Researcher: This site on dihydroneopterin aldolase asks a binder to handle acidic and basic side chains close together, beside hydrophobic groups and a proline-rich loop.

The target sequence is: MADDKIILTGMLFYGHHGVTDEEQRLGQRFLVDVELETDTRAAGQRDDITQAVNYAAVYLSTKEVVEGESRRLIEAVAEGIASRILEEQPVRGARVRVTKPSPPIPGAVLSGAAVEIYRRGEVVGKPQKETLDGEKTTAV

The starting minibinder, 68 residues long, is: SNDETASRIGKIIEKDPELDPIGPYLLIKLPSLSEEEEDEFYEELGDILDNYSEEETVEKLQEMKDND

Computed backbone of the complex, before any changes:
Amino acid sequence: MADDKIILTGMLFYGHHGVTDEEQRLGQRFLVDVELETDTRAAGQRDDITQAVNYAAVYLSTKEVVEGESRRLIEAVAEGIASRILEEQPVRGARVRVTKPSPPIPGAVLSGAAVEIYRRGEVVGKPQKETLDGEKTTAV
Amino acid sequence: SNDETASRIGKIIEKDPELDPIGPYLLIKLPSLSEEEEDEFYEELGDILDNYSEEETVEKLQEMKDND
């Protein structure tokens, strides 16, 4: 099965996302979990860092989104994280979960409020258009 | 100002995970107040921040939560 994953779990940040003024001013903790769909065989079989997903970079990009511009919805935070990962890493897909571990819901007893999304990466290797300007075919 | 005081409190909470119960408490408490009550609450917070050490401020915030 070629659907290996790289997983970053329990990434904890402080951010200012939320619909209330207080969430935006005061801030709160956000928990992020990420799963990256990629084939890890080449990197693992050859112990070759150049063929591995750079999960340190994934962590830093996630940190920048969560600690950056305030968003009203955790859905928007999750979209931003997924978009950054898919732009920066050669992965087939990214699953992102963003959790408020202590959501400000009066009287509520729960362990958190979360969104989880999945976004598929752009297909690398779309058939190269045979060029109408004849670049390769005319050089023969 | 209320924004400045909120920012100062947020930074204290951010630095110390043991204060995590305080953040959610404030996120619920502050919207429950009228505008005048909110201004008074922020003034009290500002006075605490100005007159007490960070450790003492933590204790006062915990007392406010526990007594509410």

Modeller: Every structure and outcome here is a computed prediction, with nothing measured in an assay. The binder's first helix lies against target Y14, R25, L26 and R29. Its second spans target E22, R29 and the loop from S102 to P106, and its third approaches target E22 and R25. Each trial is compared with the parent sequence, the best design so far.

Researcher: Rate E38R in the third helix: does it help, hurt, or stay neutral?

Modeller: It is predicted to help. Binder E38 forms a salt bridge with target R25 but sits near the like-charged target E22. Arginine gives up the bridge and only grazes E22, so relief of repulsion is the likely benefit. Binder D3 also settles against target R25. E38R joins the parent sequence.

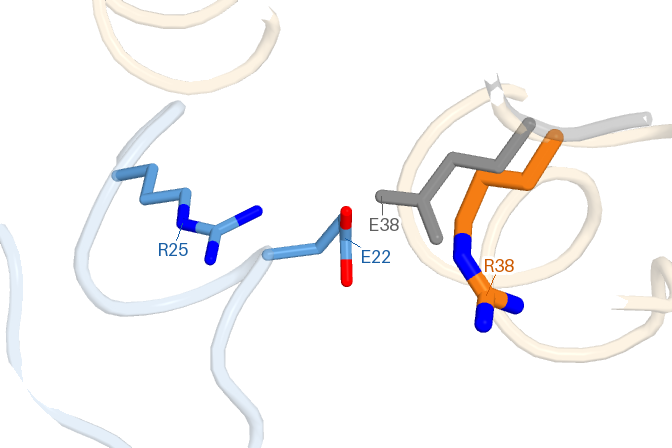
E38R beside target E22 and R25, with the old side chain gray, the new one orange and target residues blue. Dashes in these pictures mark polar contacts in a single prediction; the text goes by what most predictions agree on, which may be fewer bonds.

Researcher: Would D20Y, in the second helix, bind more weakly or more strongly than the parent sequence?

Modeller: More weakly, by prediction. Tyrosine still leans on target R29 and adds a hydrogen bond to target S102, but the salt bridge to R29 goes, as does binder I13's backbone hydrogen bond to it. The new bond apparently cannot repay those losses.

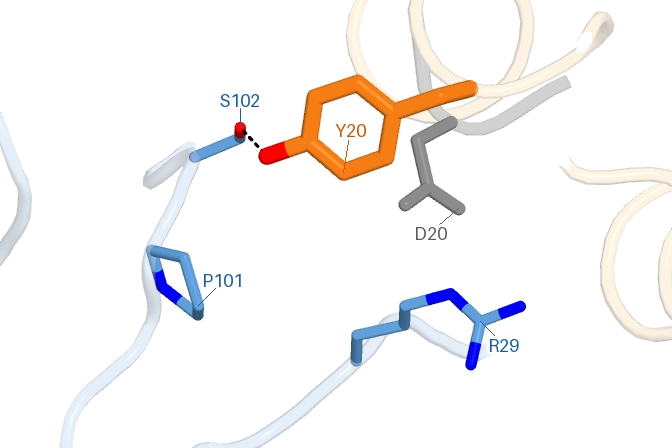
D20Y with target R29, P101 and S102.

Researcher: Label D20E as a gain, a loss, or neutral for binding.

Modeller: Neutral, as modelled. Glutamate fits less closely against target R29 but preserves the salt bridge, suggesting that charge matters more here than length. D20 stays.

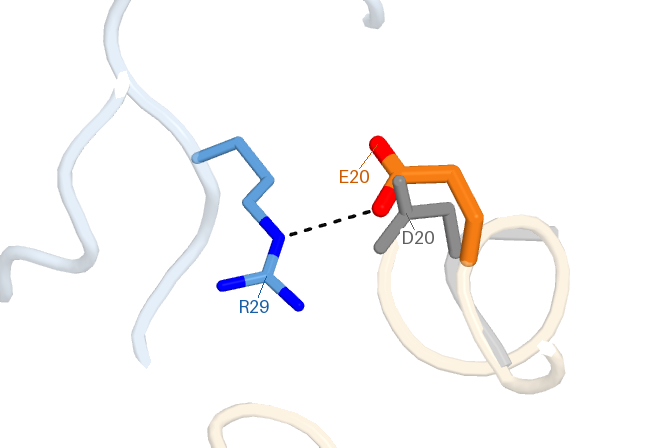
D20E with target R29.

Researcher: Is binding lower or higher after L27K, in the second helix?

Modeller: Predicted binding is lower. Binder L27 nestles among target E22, E23, L26, Q28 and P104. Lysine keeps most of these neighbours and hydrogen bonds to the backbone of target G27, but loses Q28. Partly burying a charge probably costs more than that bond returns.

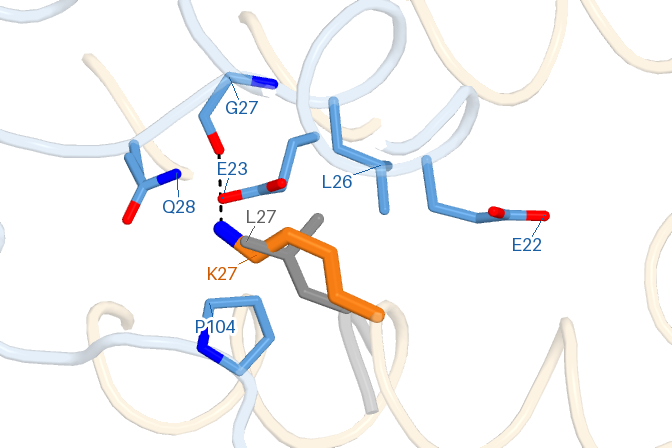
L27K among target E22, E23, L26, G27, Q28 and P104.

Researcher: Does E14L, in the first helix, help, hurt, or do neither?

Modeller: It hurts badly in the prediction. Binder E14 rests against target Y14 and makes a backbone hydrogen bond with target R29. Leucine keeps the ring contact but loses the bond, and binder D3 no longer lies snugly against target R25.

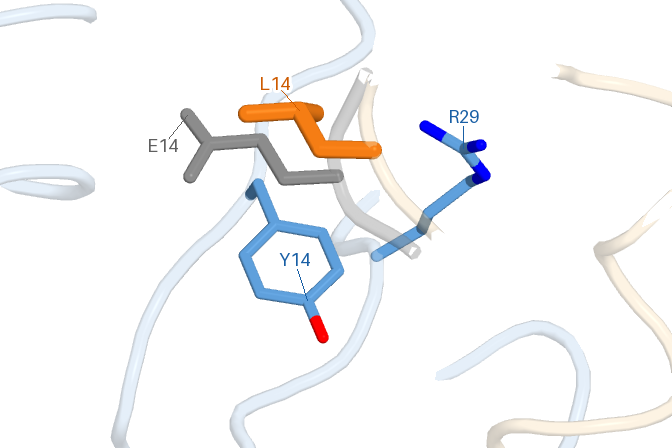
E14L with target Y14 and R29.

Researcher: Would E14V make a weaker or a stronger binder?

Modeller: Much weaker is the expectation. Valine also touches target Y14 and shows the same losses as leucine, although binder I13 gains contact with that ring. Hydrophobic contact with Y14 seems a poor replacement for what glutamate provides.

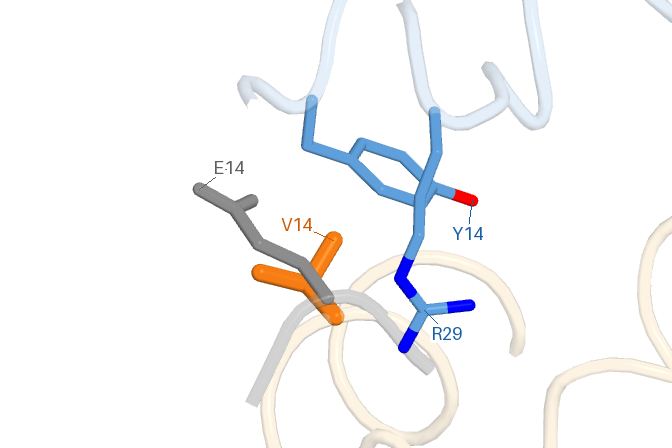
E14V with target Y14 and R29.

Researcher: Is I13Y, next door in the first helix, a gain, a loss, or neutral?

Modeller: A predicted loss. The backbone hydrogen bond to target R29 survives, the ring finds no new partner, and binder A6 gains contact with target L26. These contacts do not explain the decline.

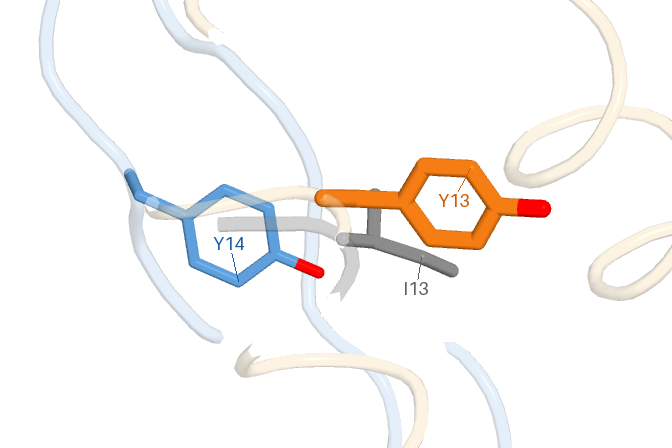
I13Y with target Y14.

Researcher: Does E14W leave binding lower or higher?

Modeller: Far lower, as computed. Tryptophan retains the contact with target Y14 and the backbone bond to target R29, spreads over target G27 to R29, and hydrogen bonds to the backbone of target L26 and G27. Despite further gains elsewhere, binder I13 loses its bond to R29, and binder L26 parts from target L26. The bulky ring may unsettle its neighbours.

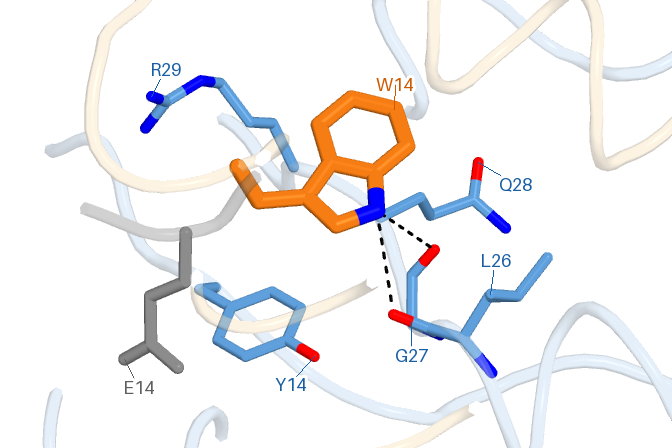
E14W with target Y14, L26, G27, Q28 and R29.

Researcher: How does P31N, in the second helix, rate: helpful, harmful, or neutral?

Modeller: Helpful, by prediction. Proline touches only target E22, while asparagine also reaches target T20. Binder R38 now forms a salt bridge with E22, and binder Y42 comes against it too. Replacing a rigid proline with a polar residue may let this region seat better. P31N is carried forward.

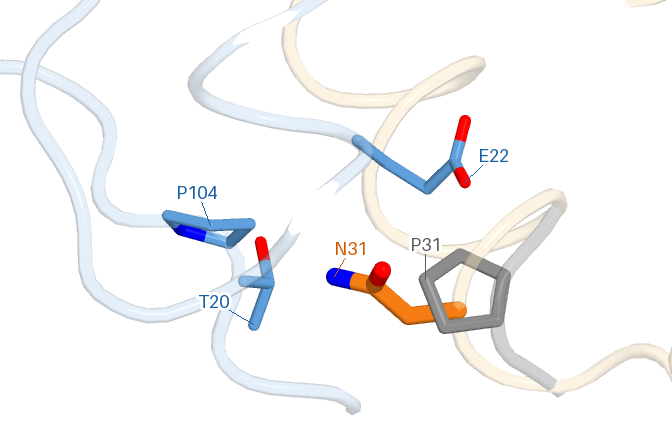
P31N with target T20, E22 and P104.

Researcher: Would P24S, in the same helix, weaken or strengthen binding?

Modeller: It is expected to strengthen it greatly. Proline simply rests against target S102. Serine keeps that contact and hydrogen bonds to the backbone of target S102 and P103, plausibly because it offers the loop donors that proline lacks. Binder A6, I13 and P17 also gain contact with target L26, Y14 and R29 respectively, though binder L26 leaves target L26. P24S enters the parent sequence.

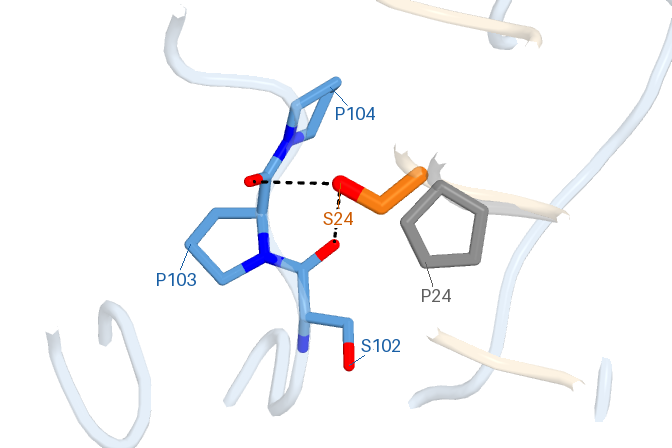
P24S with target S102, P103 and P104.

Researcher: Gain, loss, or neutral for I13L?

Modeller: Neutral in the prediction. Leucine preserves the contact with target Y14 and the backbone bond to target R29. It also reaches target L26, without evident benefit, so I13 remains.

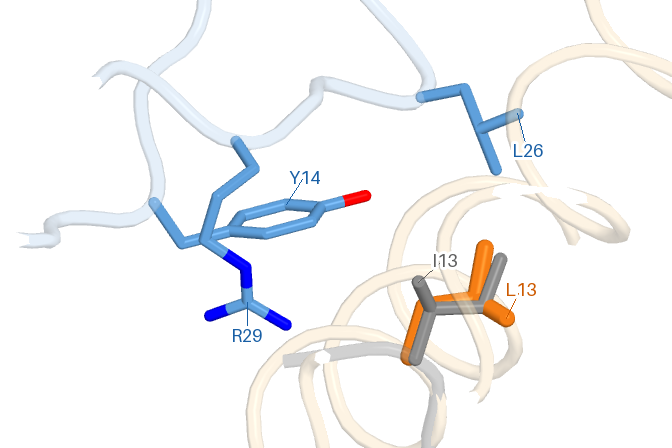
I13L with target Y14, L26 and R29.

Researcher: Is binding lower or higher with D20N?

Modeller: Lower, as modelled. Asparagine is close to aspartate in size and still lies against target R29, but cannot form the salt bridge. Binder N31 also loses a hydrogen bond to target T20. Taken with tyrosine and glutamate, this points to a need for negative charge here.

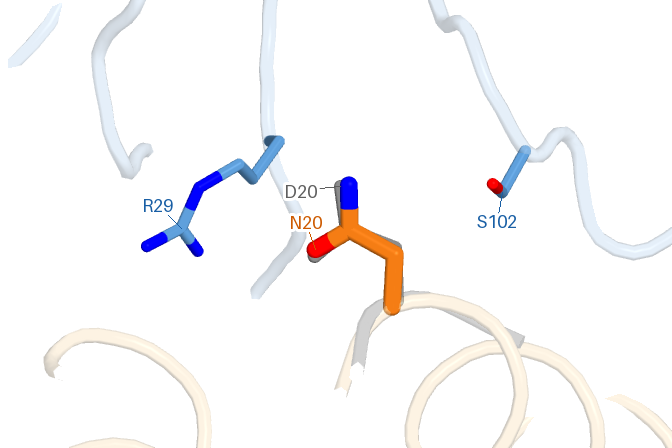
D20N with target R29 and S102.

Researcher: Rate L30H in the second helix: helps, hurts, or neutral?

Modeller: It is predicted to hurt a great deal. Histidine keeps leucine's contact with target E22 and adds a hydrogen bond to it. However, binder S24 loses its hold on target S102, binder I13 leaves target Y14, and binder D3 comes near the like-charged E22. The local gain may come at the expense of the wider fit.

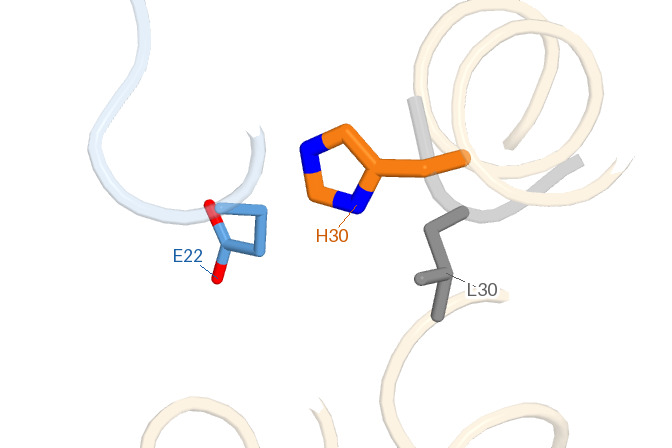
L30H with target E22.

Researcher: Would I28A, also in the second helix, bind more weakly or more strongly?

Modeller: More weakly, by computation. Isoleucine covers target P104, I105 and P106, whereas alanine scarcely reaches P104. Binder S24 also trades its bond to the target P103 backbone for one to target S102. Alanine seems too small for this hydrophobic stretch.

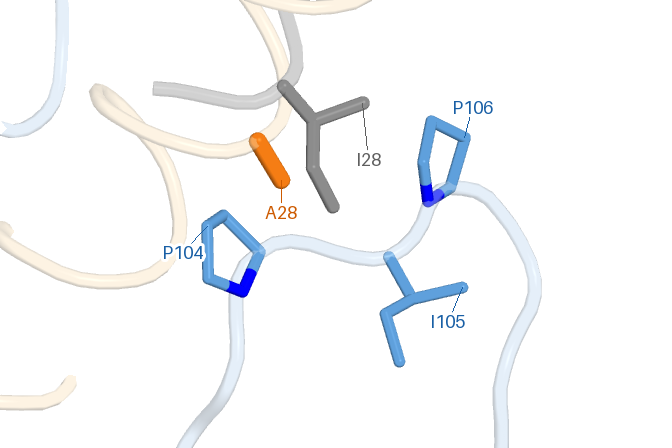
I28A with target P104, I105 and P106.

Researcher: Which label fits I28E: gain, loss, or neutral?

Modeller: Loss is the prediction. Glutamate makes no lasting contact with the target, and binder S24 again loses its bond to target P103. A longer side chain apparently does little for this nonpolar patch if it ends in a charge.

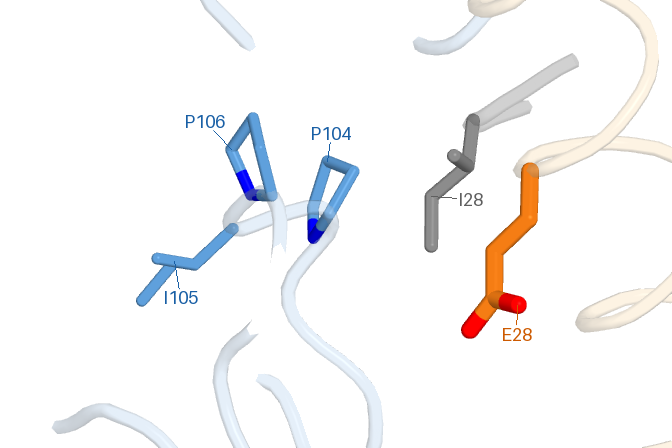
I28E with target P104, I105 and P106.

Researcher: Is binding lower or higher after N2W, at the start of the first helix?

Modeller: Neither, as predicted binding is essentially the same. Asparagine only brushes target R25, and tryptophan lies against it. This contact may be too peripheral to matter, and N2 stays.

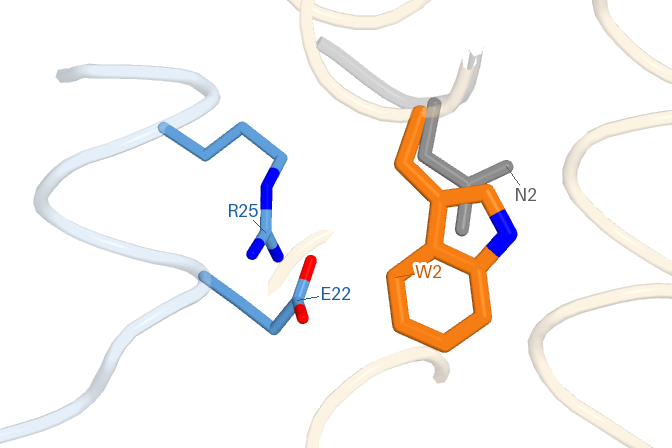
N2W with target E22 and R25.

Researcher: Does Y42Q, in the third helix, help, hurt, or make no difference?

Modeller: It hurts, as modelled. Tyrosine both presses against target E22 and hydrogen bonds to it, while glutamine hardly reaches it. Binder S24 also loosens from target S102 and P103. The ring probably supplies contact surface while holding its hydroxyl in range of the carboxylate.

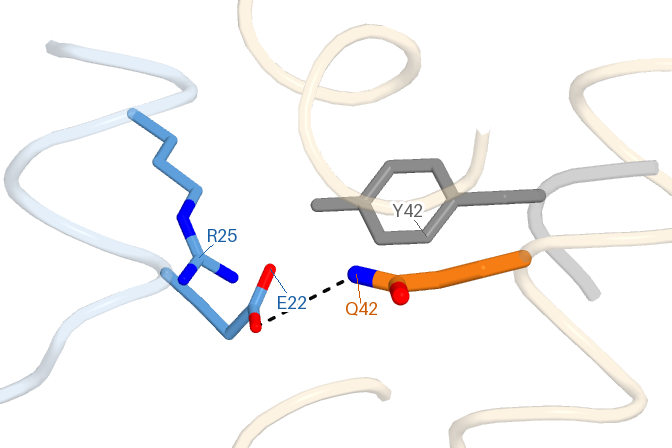
Y42Q with target E22 and R25.

Researcher: Would E14F be weaker or stronger than the parent sequence?

Modeller: Weaker, by prediction. Phenylalanine keeps the contact with target Y14 and the backbone bond to target R29, and extends over target G27 to R29, but binder I13 loses both Y14 and R29. Since both aromatic substitutions keep their own backbone bond, losing it cannot explain every setback at this position. What the hydrophobic replacements share is a lost backbone bond to R29 from either binder position 13 or 14, so glutamate may best preserve that local arrangement.

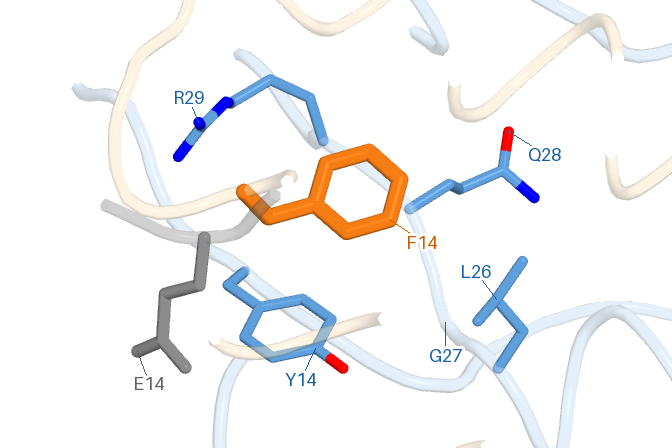
E14F with target Y14, L26, G27, Q28 and R29.

Researcher: Which design comes out best overall?

Modeller: The one carrying P24S/P31N/E38R. It is predicted to bind far better than the starting design, and its interface is modelled with confidence.

Its sequence is: SNDETASRIGKIIEKDPELDPIGSYLLIKLNSLSEEERDEFYEELGDILDNYSEEETVEKLQEMKDND

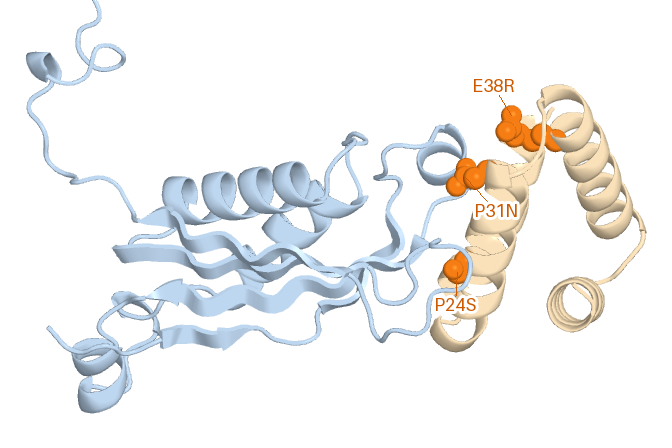
The final complex, with the target pale blue, the binder pale orange and the side chains of P24S/P31N/E38R as orange spheres.

Researcher: What does this target want from a binder?

Modeller: Along the second helix, the predictions favor a small hydrogen bond donor at binder position 24 for the backbone of target S102 and P103, leucine at 27 between the target's helix and loop, and a sizeable hydrophobic residue at 28 over target P104 to P106. Around target T20 and E22, they favor binder N31 for hydrogen bonding, L30 for nonpolar contact, R38 for opposite charge, and Y42 for its ring and hydroxyl.

Near target Y14 and R29, they favor an acid at binder position 20, glutamate at 14, and isoleucine or leucine at 13. Binder D3, A6 and I9 meet target R25 and L26, and binder P17 meets target R29, though no substitution tests them.

The predictions argue against an acid at binder position 38, a charge at 27 or 28, alanine at 28, histidine at 30, a neutral residue at 20, tyrosine at 13, and hydrophobic replacements at 14. An added hydrogen bond or a larger ring often fails to pay when existing contacts are lost along with it.